The target is restriction endonuclease subunit S from Bacillota.

Target sequence: MSDLVIEYKETVDSECTLPVLTSSKTEGVVLQEEHFGRVQNHDITGYNILPRNYCTYRNRSDGVDFTFNINRCCDKGIISKFYPVFYGNNSDIFFISMVLNYCDEVVHEIAYTCTGTGQKVLSFLDLQKMNIRVPSYDEQKKISQYFEQLDNLITLHQREIEYIQK

Starting minibinder: MSKEELKEKALELLEEFQEAMKKARQKFLKLLDRFLKNDNSDSVDEIREALVKVLESYEKVSKKARKLLEEVQS

All structures and effects on binding here are computer predictions, not laboratory measurements.

## Positions 39 and 58

Do D39->G and Y58->R compromise predicted recognition of the target? The binder's loop residue D39 forms a salt bridge with the target's R133, while Y58, in its second helix, rests against the target's L153 and H157.

No, predicted recognition is about the same, and the starting design remains the current lead. G39 only grazes R133, and R58 keeps L153 but leaves H157. Neither the salt bridge nor the aromatic ring seems essential.

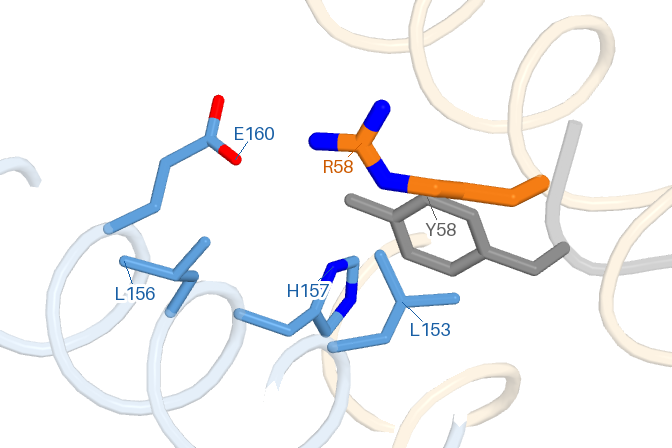
Y58->R near the target's L153 and H157, with the old side chain in gray, the new one in orange and target residues in blue. Throughout, dashed lines are the polar contacts of just the one model drawn; only those that persist from model to model count as bonds in the text.

## Position 48

True or false: R48->E strengthens predicted binding. The second helix's R48 pairs with the target's E139 and lies against K142 and Y146.

False; predicted binding is essentially unchanged, so the mutation is left behind. E48 loses the salt bridge but still touches K142 and Y146. With both charges nearby on the target, this spot may accept either sign.

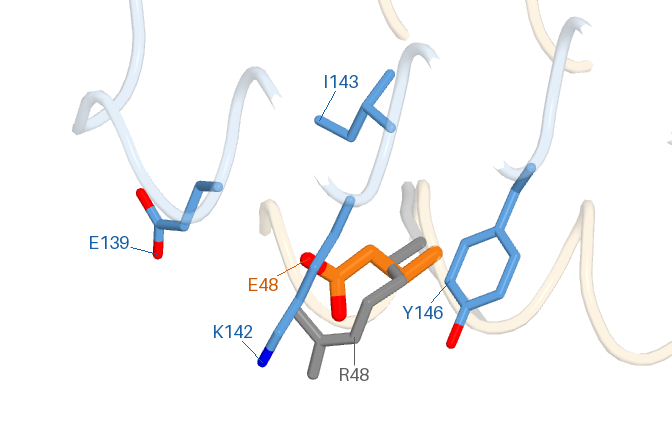
R48->E beside the target's E139, K142 and Y146.

## Positions 14 and 58

What consequence do L14->M and Y58->R have for predicted binding? In the binder's first helix, L14 touches the target's H157 and I161 and hydrogen-bonds to H157 through its backbone. Y58 again starts against L153 and H157.

Predicted binding becomes stronger, and this variant becomes the current lead. M14 keeps the old contacts and reaches the target's E160 and I164 too, while R58 touches only L153. Methionine's longer reach is a plausible explanation, though the mutations are not tested separately.

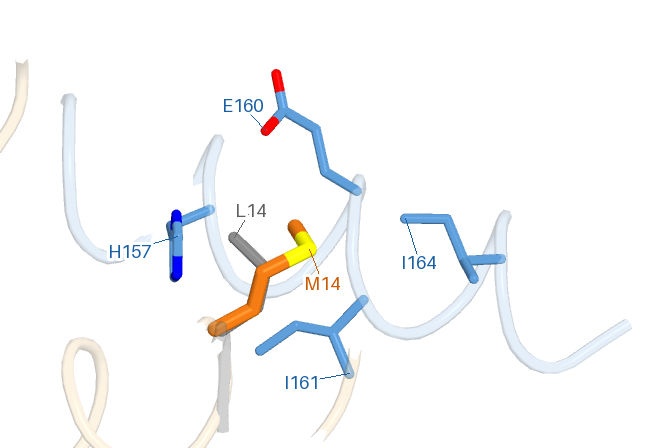
L14->M among the target's H157, E160, I161 and I164.

## Positions 15 and 58

Is E15->D with R58->H something I'd regret ordering, going by the prediction? The binder's E15 lies on the target's I161 and hydrogen-bonds to Q165, and R58 touches L153.

Probably; predicted binding gets worse, and the current lead stays. H58 still meets L153, but D15 loses the hydrogen bond and hardly reaches I161. Aspartate may simply be too short, although the histidine could share the blame.

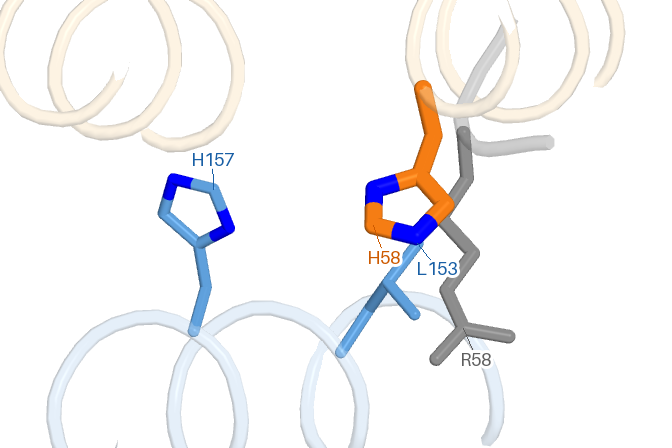
R58->H next to the target's L153 and H157.

## Positions 29, 32, 37 and 44

Do L29->E, L32->V, K37->Q and V44->E compromise predicted recognition? On the first helix, L29 touches the target's Y102 and F147, L32 meets F95 and C103, and K37 contacts E105 and pairs with E109. The second helix's V44 sits against the target's P135 and E139.

Yes, predicted recognition is severely compromised, and all four are dropped. The model cannot place the binder with confidence, so there are no new contacts to read. Putting charges at two hydrophobic contacts, one beside the acidic E139, is a possible cause.

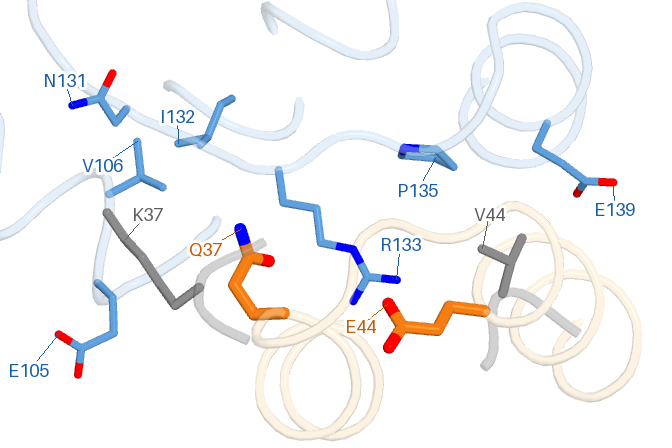
V44->E and K37->Q, overlaid on the earlier design's pose, near the target's E105, P135 and E139.

## Positions 11 and 39

True or false: L11->F with D39->Y strengthens predicted binding. The binder's L11 nestles against the target's I161, I164 and Q165, while D39 now only brushes R133.

False; predicted binding gets much weaker, and neither is kept. Y39 leans on R133, but F11 loses I164. The binder's K7 also lets go of I164, and E15 loses its hydrogen bond to Q165. A bulky ring may fit poorly here, though the loop mutation could contribute.

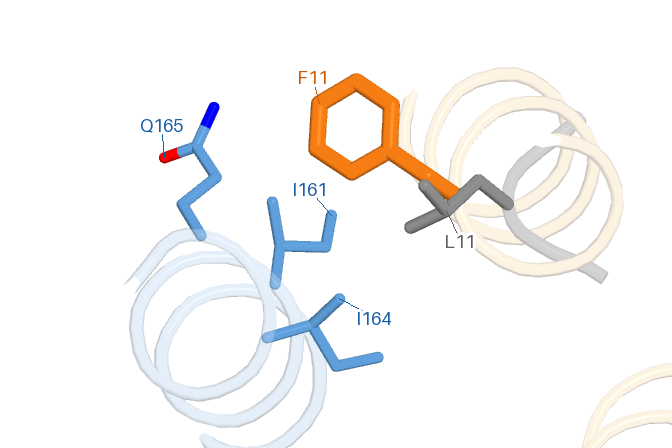
L11->F beside the target's I161, I164 and Q165.

## Positions 29 and 35

What consequence do L29->V and F35->E have for predicted binding? The binder's L29 lies against the target's Y102 and F147, and F35, at the end of the first helix, covers R133, V134 and P135.

Predicted binding becomes far weaker, so the current lead stands. No reliable placement of the binder emerges. Shortening one hydrophobic side chain and replacing another with a charge probably costs too much packing, but their shares can't be separated.

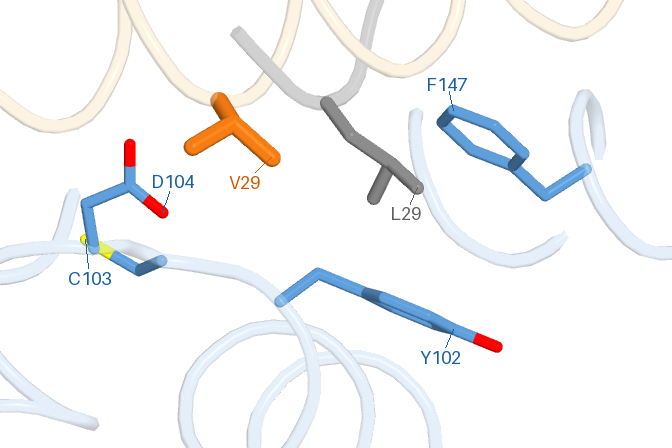
L29->V near the target's Y102 and F147.

## Position 44

Would I regret ordering V44->I, judging by predicted binding? The binder's V44 touches the target's P135 and E139.

Not really; predicted binding is about the same, and valine stays for now. I44 keeps both contacts and adds the target's I143. There seems to be room for the extra carbon, but little reward.

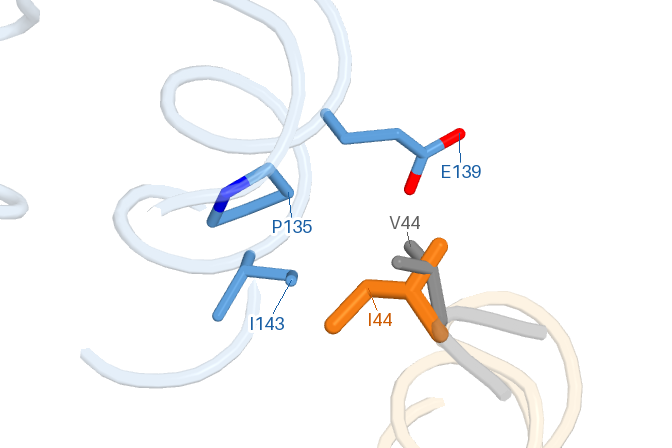
V44->I beside the target's P135, E139 and I143.

## Positions 14 and 17

Do M14->V and F17->H compromise predicted recognition? The binder's M14 spans the target's H157, E160, I161 and I164, and F17, a turn along the helix, rests on H157.

Yes, predicted recognition is compromised, and the pair is discarded. H17 gains a hydrogen bond to H157, but V14 loses the backbone bond to it and falls short of E160 and I164. The new polar contact apparently doesn't make up for the lost reach.

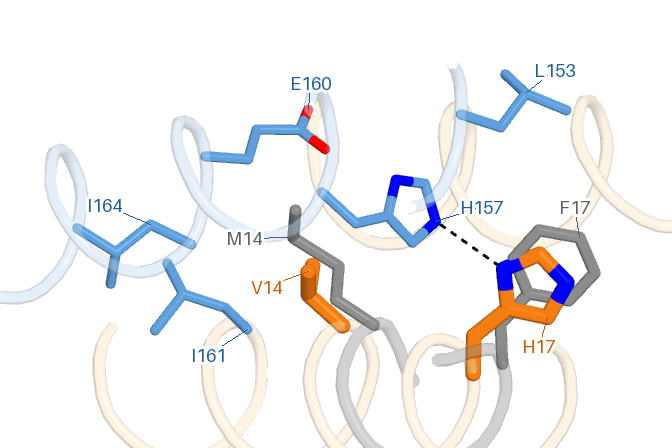
M14->V and F17->H around the target's H157, E160, I161 and I164.

## Position 14

True or false: M14->T alone strengthens predicted binding. It replaces the same binder methionine, stretched from the target's H157 to I164.

False; predicted binding gets weaker, so M14 stays. Like valine, threonine touches only H157 and I161, and the binder's E15 again loses its hydrogen bond to Q165. This position seems to need length, and branching next to the backbone also tends to suit helices poorly.

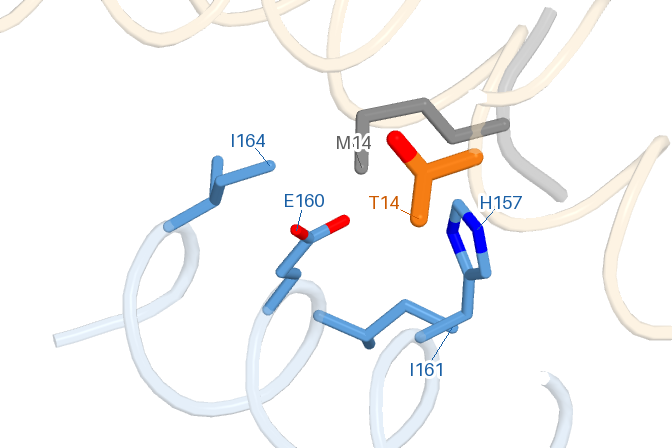
M14->T facing the target's H157, E160, I161 and I164.

## Position 11

What consequence does L11->G have for predicted binding? The binder's L11 fits against the target's I161, I164 and Q165.

Predicted binding becomes weaker, and leucine is retained. G11 makes no lasting contact with the target. Removing the side chain probably uncovers the two isoleucines, and glycine may loosen the helix as well.

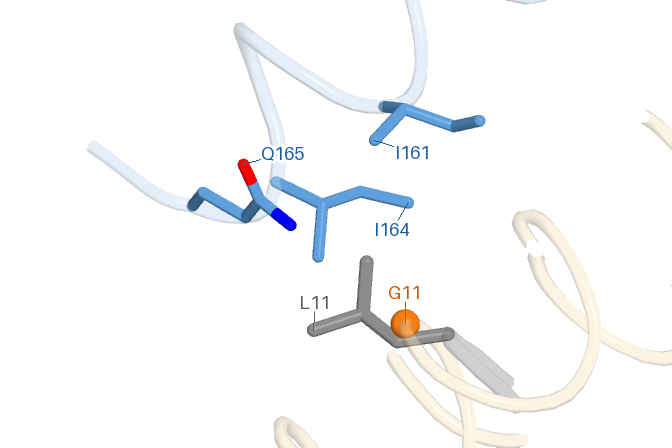
L11->G opposite the target's I161, I164 and Q165.

## Position 28

Is F28->M an order I'd regret, as far as predicted binding goes? F28, on the first helix, sits against the target's hydrophobic M98, I143 and F147.

No, it improves predicted binding and joins the current lead. M28 keeps F147 but trades M98 and I143 for Y146 and L150, while the binder's L32 picks up I143. A flexible chain may settle into this patch more easily than a rigid ring.

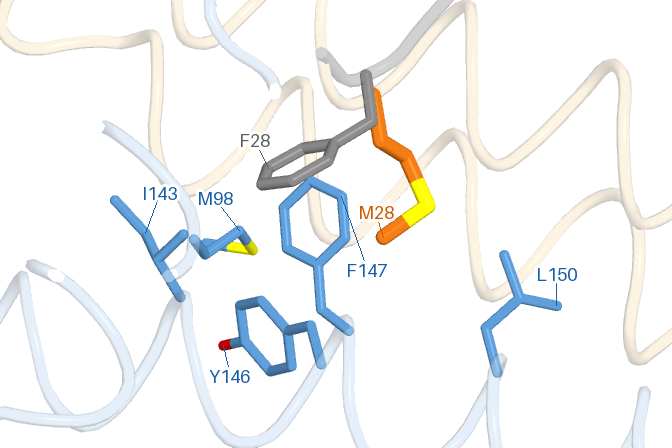
F28->M among the target's M98, I143, Y146, F147 and L150.

## Position 18

Does Q18->L compromise predicted recognition? The binder's Q18 lies along the target's I154, H157 and Q158, hydrogen-bonding to Q158 and the backbone of I154.

No, predicted recognition is essentially unaffected, and Q18 stays. L18 gives up both hydrogen bonds and touches H157, Q158 and I161. Hydrophobic contact may roughly offset the lost bonds.

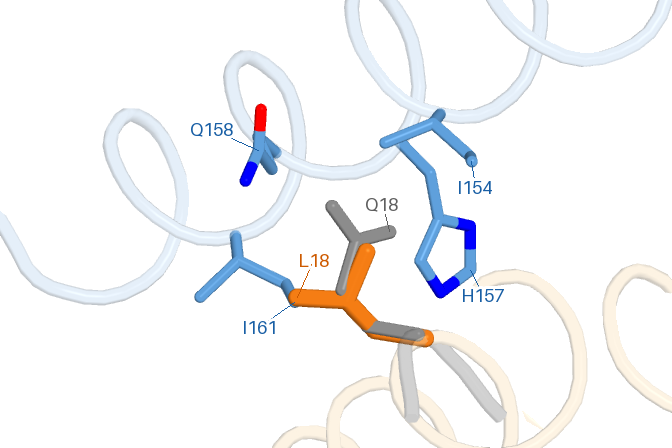
Q18->L near the target's I154, H157, Q158 and I161.

## Positions 33, 35, 41 and 44

True or false: D33->E, F35->V, S41->R and V44->I together strengthen predicted binding. The binder's D33 hydrogen-bonds to the target's backbone at D104 and E105, and F35 now touches just P135. On the second helix, S41 has no steady partner, and V44 meets the target's E139, K142 and I143.

True, predicted binding improves, and all four enter the current lead. E33 keeps the bond to D104, despite their like charges, and adds C103. V35 still touches P135, R41 finds no partner, and I44 meets E139 and I143. The binder's K37 gains a salt bridge with the target's E105, which may help, but no single mutation can take the credit.

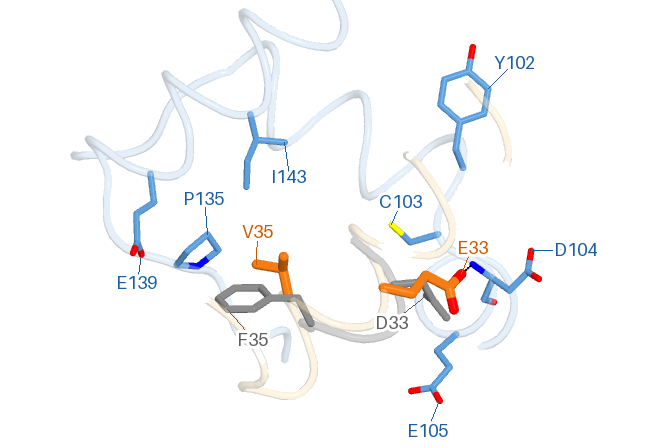
D33->E and F35->V near the target's C103, D104, E105 and P135.

## Positions 25, 32, 33 and 35

What consequence do R25->Y, L32->F, E33->K and V35->I have for predicted binding? The binder's R25 lies across the target's F147 and L150 and forms a salt bridge with D151. L32 sits among F95, M98, C103 and I143, E33 bonds to the backbone of D104, and V35 touches P135.

Predicted binding becomes weaker, and none is kept. Y25, F32 and I35 all touch more of the target, and K33 swaps the backbone bond for a salt bridge with D104. However, the salt bridges to D151 and E105 disappear. Those losses, or crowding by the ring at 32, may outweigh the gains.

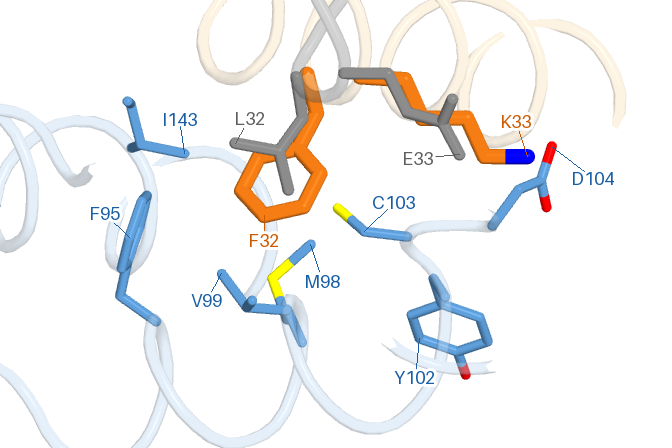
L32->F and E33->K near the target's F95, M98, C103, D104 and I143.

## Positions 32 and 48

Would I regret ordering L32->I with R48->M, given the prediction? The binder's L32 occupies the patch formed by the target's F95, M98, C103 and I143, and R48 now touches only Y146.

Very probably; predicted binding gets far worse, and the current lead holds. I32 trades C103 for F147, and M48 stays on Y146. Since position 48 tolerated glutamate earlier, isoleucine's different branching is the likelier culprit, though these modest contact changes don't explain so large a drop.

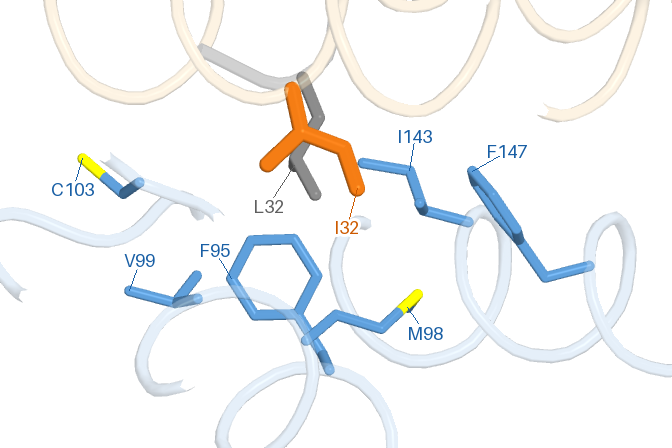
L32->I among the target's F95, M98, C103, I143 and F147.

## Positions 11 and 47

Do L11->A and I47->V compromise predicted recognition? The binder's L11 contacts the target's I161, I164 and Q165, and the second helix's I47 rests on Y146.

Yes, predicted recognition suffers badly, and both are dropped. V47 keeps Y146, but A11 reaches only Q165, and the binder's K7 loses its hold on I164. Lost packing at 11 fits the glycine result, though the steeper drop here may also involve V47.

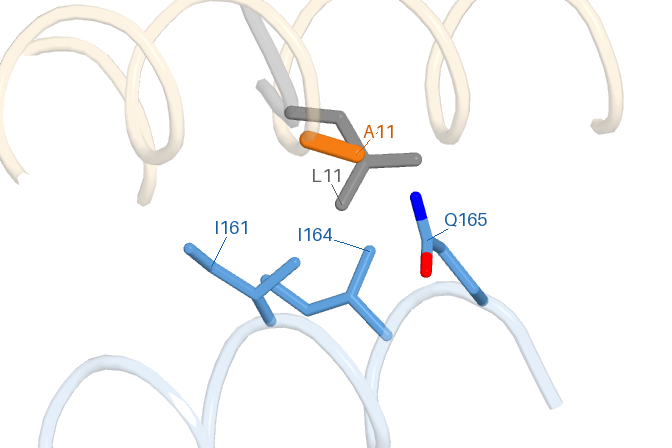
L11->A facing the target's I161, I164 and Q165.

## What this target wants

The best design carries L14->M, F28->M, D33->E, F35->V, S41->R, V44->I and Y58->R. It is predicted to bind far better than the starting design, with a confidently modelled interface.

Final sequence: MSKEELKEKALELMEEFQEAMKKARQKMLKLLERVLKNDNRDSIDEIREALVKVLESREKVSKKARKLLEEVQS

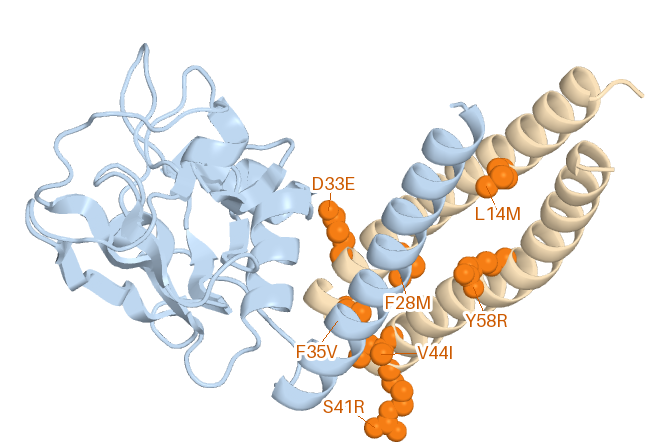
The final complex, with the target in pale blue, the binder in pale orange and side chains that differ from the start as orange spheres.

The predictions favor well-fitted hydrophobic side chains along the binder's first helix. Against the target's I161 and I164, they favor leucine at 11 and a long methionine at 14. Further along, they favor flexible methionine at 28 against the target's Y146, F147 and L150, and leucines at 29 and 32 against Y102 and the F95 patch. Every variant that replaces those last two leucines fares worse, though always alongside other mutations.

The favored design also has polar links, from the binder's E15, R25, E33 and K37 to the target's Q165, D151, D104 backbone and E105, respectively, though none is tested alone. Binder positions 18 and 48 look more forgiving, and 44 accepts valine or isoleucine.

The predictions argue against shrinking the side chain at 11 or 14 and, less certainly, against rings at 11 or 32 and glutamate at the hydrophobic positions 29, 35 and 44. Touching more of the target is not enough by itself; shape and reach seem to matter more.